Student: What is the target, and where does the binder sit?

Tutor: It is a bacterial transposase of the IS200/IS605 family. The site combines helices rich in charged side chains with a hydrophobic stretch of strand, and the binder, a nanobody, reaches it through CDR2 and CDR3. All structures and binding effects here are inferred by computation, not observed.

Student: I have the sequences, each numbered sequentially rather than by an antibody scheme.

Target: MAGKHISLLVHFVWSTSDREPWITHDMTDELYKYIGGVFRNKKASLLAAGCMSDHVHLYASLPSTISLAEAVNAVKANSSRWIHEEFRNRKGFAWQEGYGAFSVSKSSEENVIRYIEHQEEHHRRRDFKSEFVELLDRHEIEYDKRYIWK

Starting nanobody: QVQLQESGGGLVQAGGSLRLSCAASGRDSSKYDMGWFRQAPGKEREFVATIREIRDITYYTDSVKGRFTISRDNAKNTVYLQMNSLKPDDTAVYYCAARDPQIAGPFRPSSVDYWGQGTQVTVSS

Here is the predicted structure of the unmutated complex.
């Protein structure tokens, strides 16, 4: 059997449904811990996380055995259920349907981690929509304005 | 189980230097996010510096950038905080901290798994 030598590093970004401000500071450490567990169950690793009230950033190392869609679906489904069960005043919580996923080179990893973990500083002067479009533009990703926020 | 013991605190004049040490035992500290927090009288424990398990990435709170340096010596299972150009505002009890690196997110008191006992640093004017 030949060994696999892979580096699959992904920066995920998505918002709450309609960017509703469901995520409060007091829940974020538990949220990150829970999401980390979901990734570990899929043989992935959550390496850094950060968020604001209306969106999350996740930096993860993925195995070759699952797709991006599988990882995102597992995180969204399980974390949404966990939020509903643990925070009774958030029964209306939902994630958006879409997501951003951006490949990360090992050489840029430190900058990505620093960016993700300092979300409050980055959002003093701009919102999620501006941030997300900037990410798409930086990665030269074309998008349809009708679907980008769904 | 990780046990952390700080040393190197003391009294120093403003502008001086100290080096804090955090000796880890029980487990290999290179497998954890390690860091330093501090608590001044009447204030909450605040983040100072971390050296992350992932690639030994370091991060510092703004008030200590350029003056403090965190490092680790894996052979001695020890993490250091070199504190230069000390100011009276740096006076606090300094705590070594360790966190499972799989607990992602900012390195905050609520995410710490193991604390040291603390060592007093006093900077006189």
């Amino acid at each position: 059997m030949a060994g696999k030598h892979i580096s699959l590093l992904v920066h995920f970004v998505w918002s709450t449904s309609d960017r509703e401000p469901w995520i409060t500071h007091d829940m974020t450490d538990e949220l990150y811990k829970y999401i980390g567990g979901v990734f570990r169950n899929k043989k992935a690793s959550l390496l850094a996380a950060g968020c604001m009230s209306d969106h999350v950033h996740l930096y993860a190392s993925l195995p070759s055995t699952i797709s991006l869609a599988e990882a995102v679906n597992a995180v969204k489904a399980n974390s949404s259920r966990w939020i509903h069960e643990e925070f009774r005043n958030r029964k209306g919580f939902a994630w958006q349907e879409g997501y951003g996923a951006f490949s990360v080179s090992k050489s840029s990893e430190e900058n990505v981690i620093r960016y993700i973990e300092h979300q409050e500083e980055h959002h003093r002067r701009r919102d999620f929509k501006s941030e997300f479009v900037e990410l798409l533009d930086r990665h030269e990703i074309e998008y349809d304005k009708r679907y980008i926020w769904k | 189980q990780v046990q952390l013991q700080e040393s190197g605190g003391g009294l120093v004049q403003a502008g001086g230097s100290l080096r804090l040490s955090c000796a880890a035992s029980g487990r290999d500290s290179s497998k954890y996010d390690m860091g330093w927090f501090r608590q001044a009288p009447g204030k909450e424990r605040e983040f100072v510096a971390t050296i992350r398990e992932i690639r030994d990435i370091t991060y510092y709170t703004d008030s200590v950038k350029g003056r403090f340096t965190i490092s680790r010596d894996n052979a001695k299972n020890t993490v250091y905080l070199q504190m230069n150009s000390l100011k009276p505002d740096d006076t606090a009890v300094y705590y070594c901290a360790a966190r499972d690196p799989q607990i992602a997110g900012p390195f905050r008191p609520s995410s710490v798994d193991y604390w040291g006992q603390g060592t007093q640093v006093t900077v006189s004017s």

Each candidate edits the nanobody and is compared with the parent sequence, the best so far. True or false: Gln102→Leu in CDR3 is predicted to outperform the parent sequence.

Tutor: False, they are predicted to tie. Gln102 hydrogen-bonds to the target's Arg40 and rests against it. Leucine keeps only the packing, so that hydrogen bond seems dispensable. The parent sequence stays.

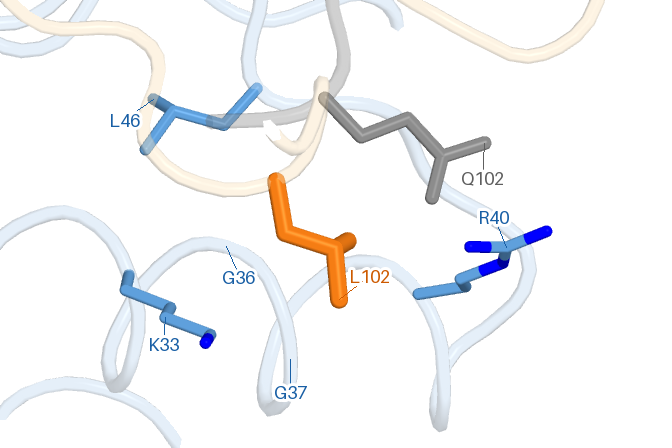
Gln102→Leu near target Arg40 and Leu46, with the old side chain gray, the new one orange and target residues blue. Dashes in these pictures mark polar contacts in a single prediction; the description keeps to bonds found in a majority of the models.

Student: How would you tag Gly105→Leu in CDR3: better, worse or tie?

Tutor: Far worse, as predicted. Gly105 just grazes target Tyr32, Ala48, Ala49 and Glu117, and with leucine there is no reliable bound arrangement. Those light contacts may mark a gap too tight for a side chain.

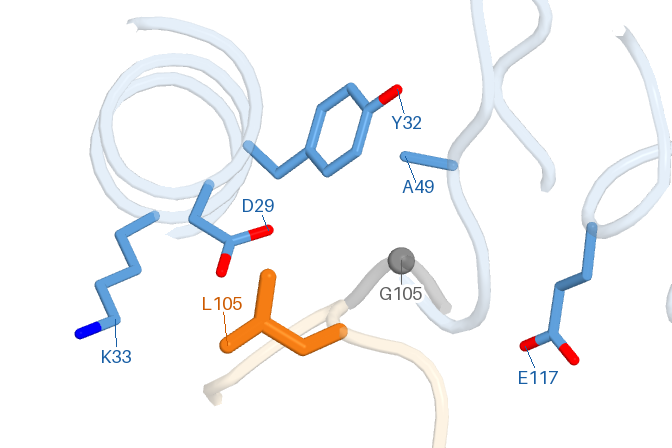
Gly105→Leu with target Tyr32, Ala49 and Glu117.

Student: How would predicted binding shift with Pro106→Asp next door?

Tutor: It would likely weaken. The proline lies against target Glu117, whereas aspartate only brushes Glu117 and His118. Losing a rigid, nonpolar ring and putting one acid beside another could both hurt.

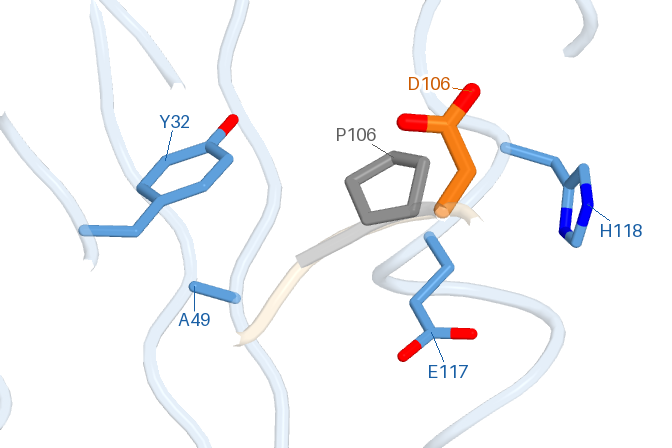
Pro106→Asp with target Glu117 and His118.

Student: What would you anticipate from Arg52→His in CDR2?

Tutor: A predicted decline. Arg52 forms a salt bridge with target Glu117 and a hydrogen bond to the target backbone at Leu47. Histidine, shorter and mostly neutral, offers only a hydrogen bond to Glu117, which suggests that this acid prefers a charged partner.

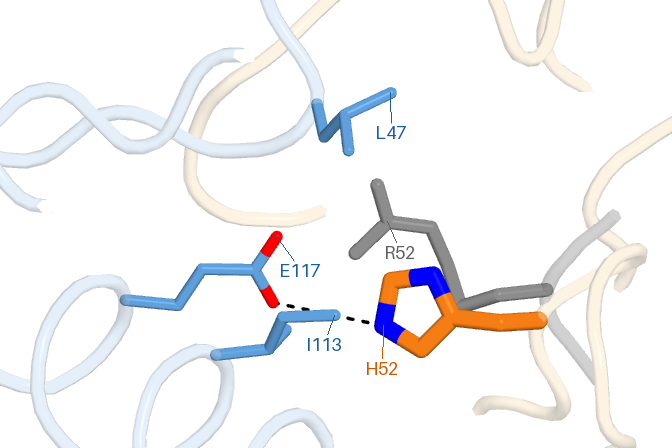
Arg52→His with target Leu47, Ile113 and Glu117.

Student: Does Tyr59→Gln, also in CDR2, undermine what the parent sequence does well?

Tutor: No, it is predicted to keep pace. The tyrosine packs against target His118 and hydrogen-bonds to it, while glutamine merely skims target Glu110, Ile113 and Arg114. The contacts don't explain why that costs nothing. The starting nanobody remains the parent sequence.

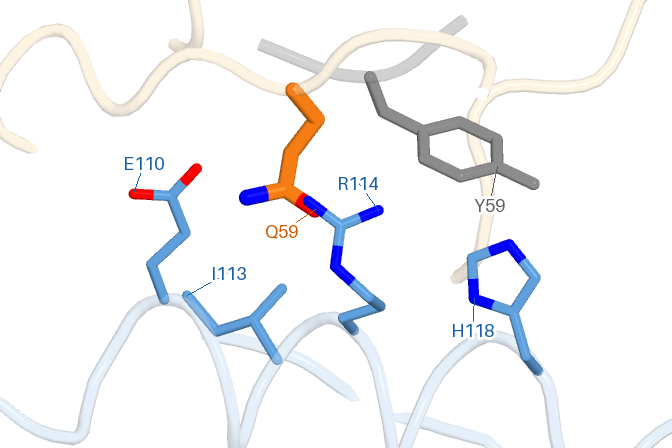
Tyr59→Gln with target Glu110, Ile113, Arg114 and His118.

Student: True or false: Arg52→Lys would outperform the parent sequence.

Tutor: True, it is predicted to bind better. Lysine gives up the hydrogen bond to target Leu47 but keeps the Glu117 salt bridge and leans on Ile113. The nanobody shifts, and its Ile57 settles against target Ile113 and Arg114. Taken with histidine, this suggests that the charge matters and that a slimmer cation allows a better fit. Lys52 is carried forward.

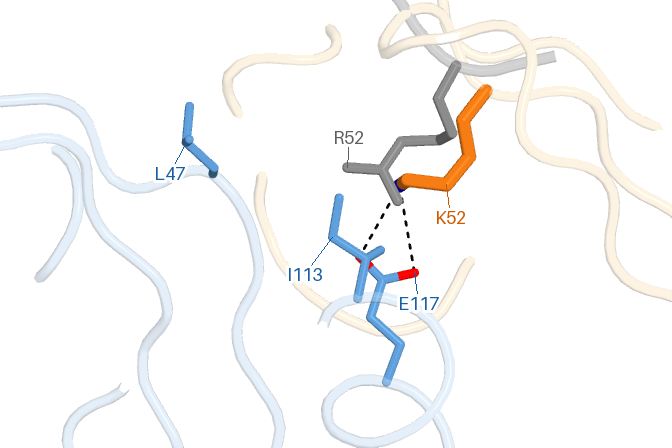
Arg52→Lys with target Leu47, Ile113 and Glu117.

Student: Better, worse or tie for Ile54→Thr in CDR2 with Ile103→Leu and Arg108→Asn in CDR3?

Tutor: Worse, by prediction. Threonine keeps Ile54's contact with target Leu47 but not with Ile113, and leucine loses Ile103's packing against target Lys33. Arg108 has a salt bridge to target Asp29 and hydrogen bonds to His25 and Thr28, whereas asparagine finds no lasting partner. The nanobody also moves, and no single edit can be blamed.

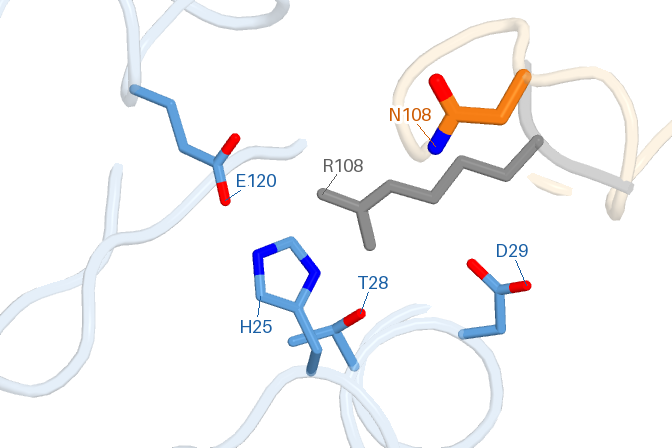
Arg108→Asn with target His25, Thr28, Asp29 and Glu120.

Student: How would binding shift if the nanobody took on Gly105→Tyr?

Tutor: It is predicted to weaken sharply. Glycine sits lightly by target Tyr32, Ala49 and Glu117, but the tyrosine candidate has no dependable placement. As with leucine, crowding is a plausible cause.

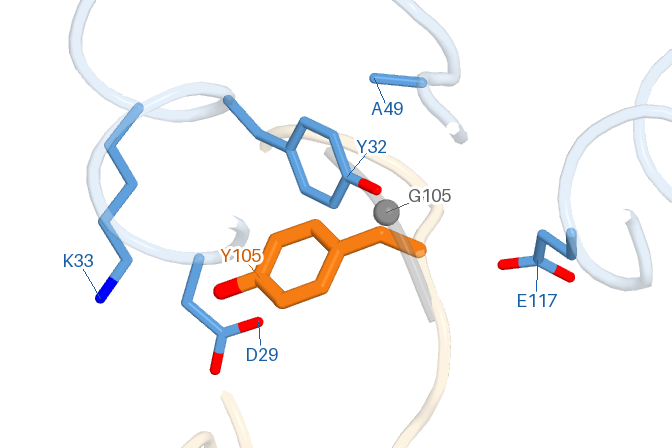
Gly105→Tyr with target Tyr32, Ala49 and Glu117.

Student: What outcome would you expect from Tyr59→Phe?

Tutor: A predicted improvement. In the current parent sequence, the tyrosine rests on target His118 and hydrogen-bonds to Glu121. Without the hydroxyl, the ring lies against target Arg114, Glu117 and His118, perhaps fitting their nonpolar portions better. Glutamine's earlier tie suggests a ring is not essential, though this one helps. Phe59 joins the parent sequence.

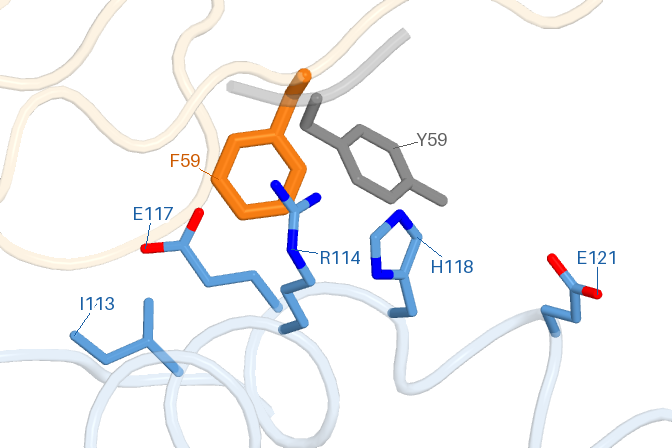
Tyr59→Phe with target Arg114, Glu117, His118 and Glu121.

Student: Does Gly105→Arg undermine the parent sequence?

Tutor: Yes, severely, according to the prediction. Target Glu117 beside the glycine might seem to invite a positive charge, yet no trustworthy complex emerges. Charge apparently cannot make up for a lack of room.

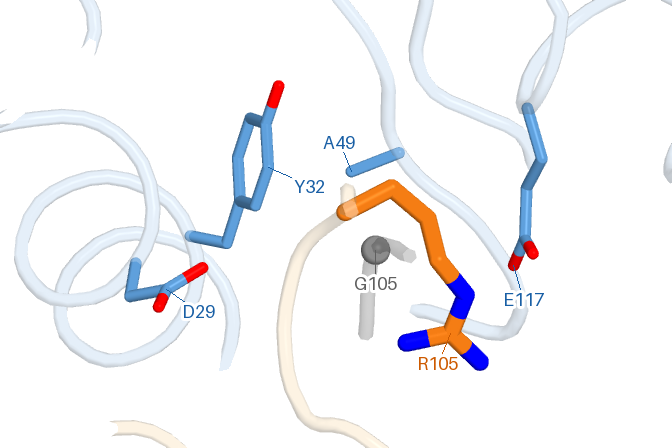
Gly105→Arg, laid onto the parent sequence's pose, with target Asp29, Tyr32, Ala49 and Glu117.

Student: True or false: Arg55→Leu in CDR2 would beat the parent sequence.

Tutor: False, the prediction is a tie. Arg55 packs against target Glu109 and forms a salt bridge with it, while leucine rests on Glu109 and Glu110. Packing seems able to stand in for this ion pair. Arg55 stays.

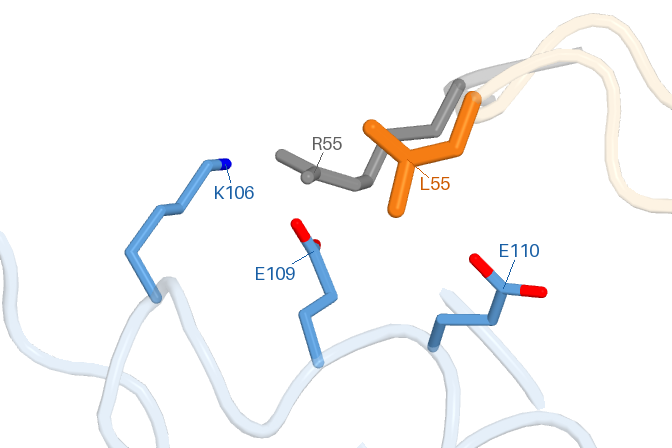
Arg55→Leu with target Lys106, Glu109 and Glu110.

Student: Which tag fits Glu53→Gln in CDR2 with Pro101→Gly and Ser110→Gly in CDR3?

Tutor: Better, in predicted binding. Nanobody positions 53 and 101 have no persistent target contact before or after, and Gly110 loses serine's hydrogen bond to target Asp29. The gains lie elsewhere: Ile57 packs against target Arg114, Ile103 against target Lys33, and the Gly105 backbone hydrogen-bonds to target Glu117. The new glycines may let CDR3 settle, but no edit can be credited alone. All three are carried forward.

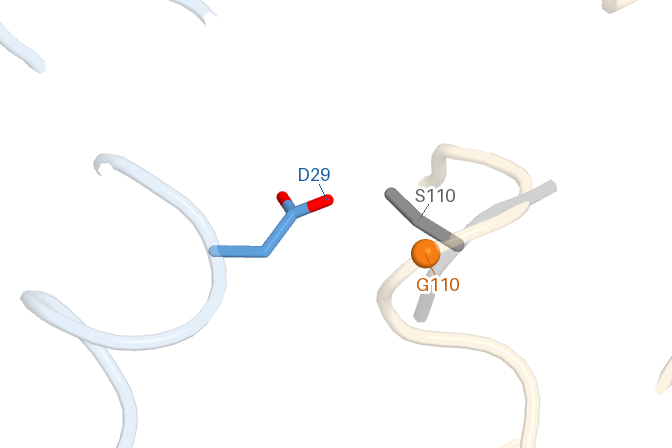
Ser110→Gly with target Asp29.

Student: How would Ala104→Val in CDR3 shift binding?

Tutor: The expected effect is a weakening. Alanine sits on Leu46 and Ala48 of the target strand, and valine also reaches Leu47 and Ala49. However, Gly105 loses its hydrogen bond to target Glu117, and Pro106 leaves target Tyr32. The branched side chain probably nudges the loop out of place, so more local contact need not mean a better interface.

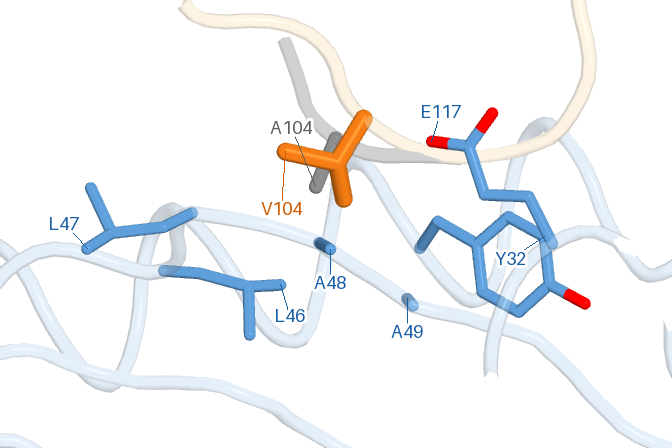
Ala104→Val with target Leu46, Leu47, Ala48 and Ala49.

Student: What would you anticipate from Ile54→Ala and Gln102→Tyr with Ser111→Asn in CDR3?

Tutor: A steep predicted decline. Alanine keeps target Leu47 but loses Ile113. Tyrosine packs against target Arg40, which glutamine now only grazes, and asparagine touches target Asp29 as serine does. The nanobody shifts, and Ile57 loses target Glu110 and Arg114. Weaker CDR2 packing may be responsible, though the edits cannot be separated.

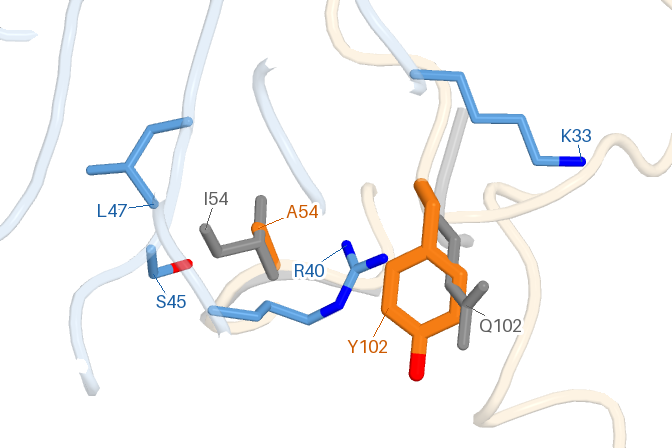
Ile54→Ala and Gln102→Tyr, with the old binder laid onto the new pose, near target Lys33, Arg40 and Leu47.

Student: Do Lys52→Asn, Ile57→Leu and Gly105→Lys together undermine the parent sequence?

Tutor: Yes, predicted binding falls heavily. In the parent sequence, Lys52 and Gly105 both engage target Glu117, and Ile57 lies across target Glu110, Ile113 and Arg114. This candidate has no credible docking. Removing the charge or filling the glycine's space could each contribute, and leucine's own effect is unknown.

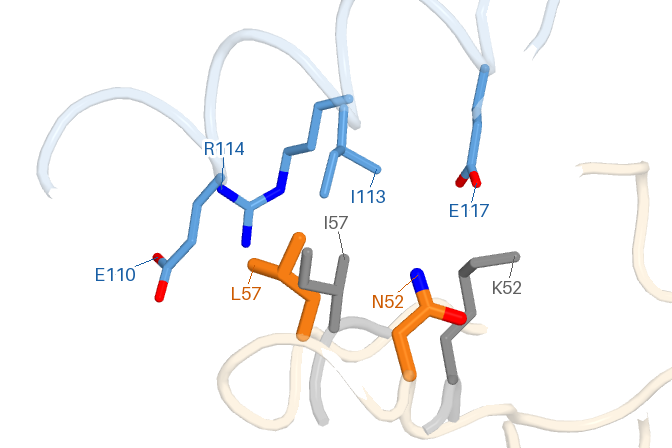
Ile57→Leu and Lys52→Asn with target Glu110, Ile113, Arg114 and Glu117.

Student: True or false: Ile54→Leu, Ile57→Arg and Gly105→Leu together would outperform the parent sequence.

Tutor: False, they are predicted to underperform by a wide margin. Both isoleucines normally pack against target Ile113, but this complex is too uncertain for new contacts to be read. Gly105→Leu is very damaging alone in an earlier candidate, so we learn little about the other two.

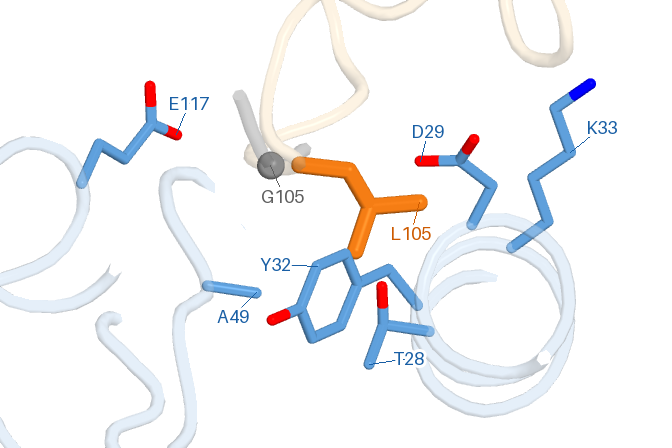
Gly105→Leu, laid onto the parent sequence's pose, with target Tyr32, Ala49 and Glu117.

Student: Better, worse or tie for Ile57→Arg, Ile103→Trp and Gly110→Asp?

Tutor: Much worse in prediction, with no reliable bound position. Arginine replaces a hydrophobic contact beside target Arg114, tryptophan adds bulk by target Lys33, and aspartate brings an acid near target Asp29. Like charges and crowding are both possible causes, but neither is isolated.

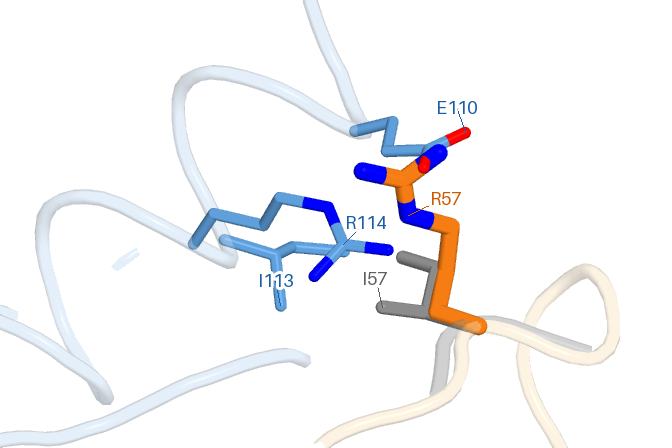
Ile57→Arg, laid onto the parent sequence's pose, with target Glu110, Ile113 and Arg114.

Student: How would binding shift with Gly105→Ala?

Tutor: It is predicted to weaken greatly. Alanine packs against target Tyr32, and neighbouring Ala104 gains a backbone hydrogen bond to target Ala49, but position 105 loses its own to target Glu117. Since even a methyl group is costly, the loop may need glycine's backbone freedom as well as its small size.

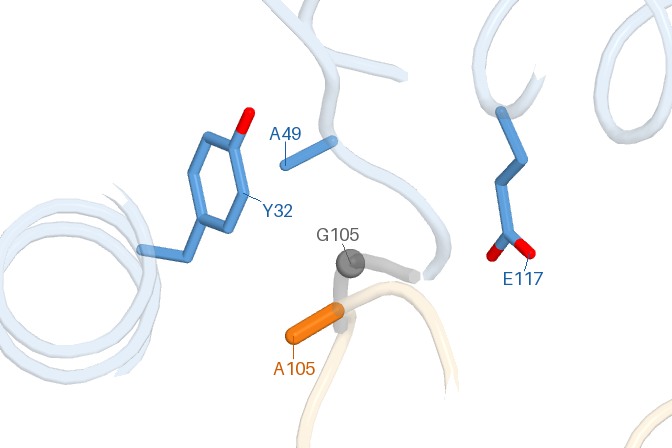
Gly105→Ala with target Tyr32, Ala49 and Glu117.

Student: Which design comes out best overall?

Tutor: The one carrying Arg52→Lys, Glu53→Gln, Tyr59→Phe, Pro101→Gly and Ser110→Gly. It is predicted to bind far better than the start, with a confidently modelled interface.

Final nanobody: QVQLQESGGGLVQAGGSLRLSCAASGRDSSKYDMGWFRQAPGKEREFVATIKQIRDITFYTDSVKGRFTISRDNAKNTVYLQMNSLKPDDTAVYYCAARDGQIAGPFRPGSVDYWGQGTQVTVSS

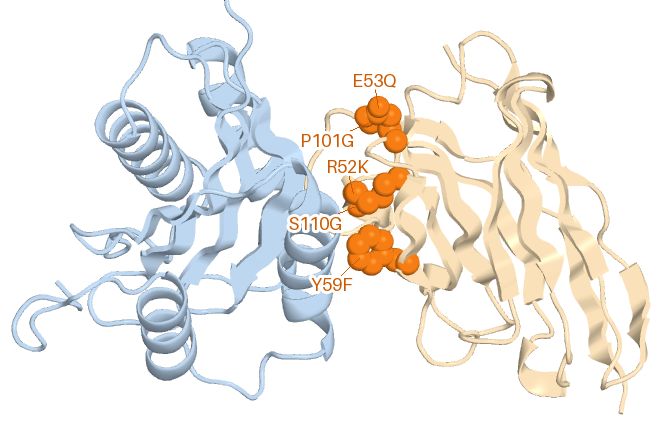
The final complex, with the target pale blue, the binder pale orange and side chains that differ from the start as orange spheres.

Student: So what does this target want from a binder?

Tutor: The predictions favor a close fit around target Glu117, with a salt bridge from Lys52, a backbone hydrogen bond from Gly105, and packing from Pro106 and Phe59. They favor a small Ala104 against the target strand, too.

The best design also keeps hydrophobic Ile54 and Ile57 on target Ile113, Ile103 against target Lys33, and positive Arg108 paired with target Asp29 and Glu120. These nanobody positions change only in combinations, so their individual importance is less certain. Nanobody positions 55 and 102 look more forgiving, each accepting leucine.

Above all, the predictions favor keeping glycine at nanobody position 105. They also argue against extra bulk at 104, an acid at 106, and losing the positive charge at 52.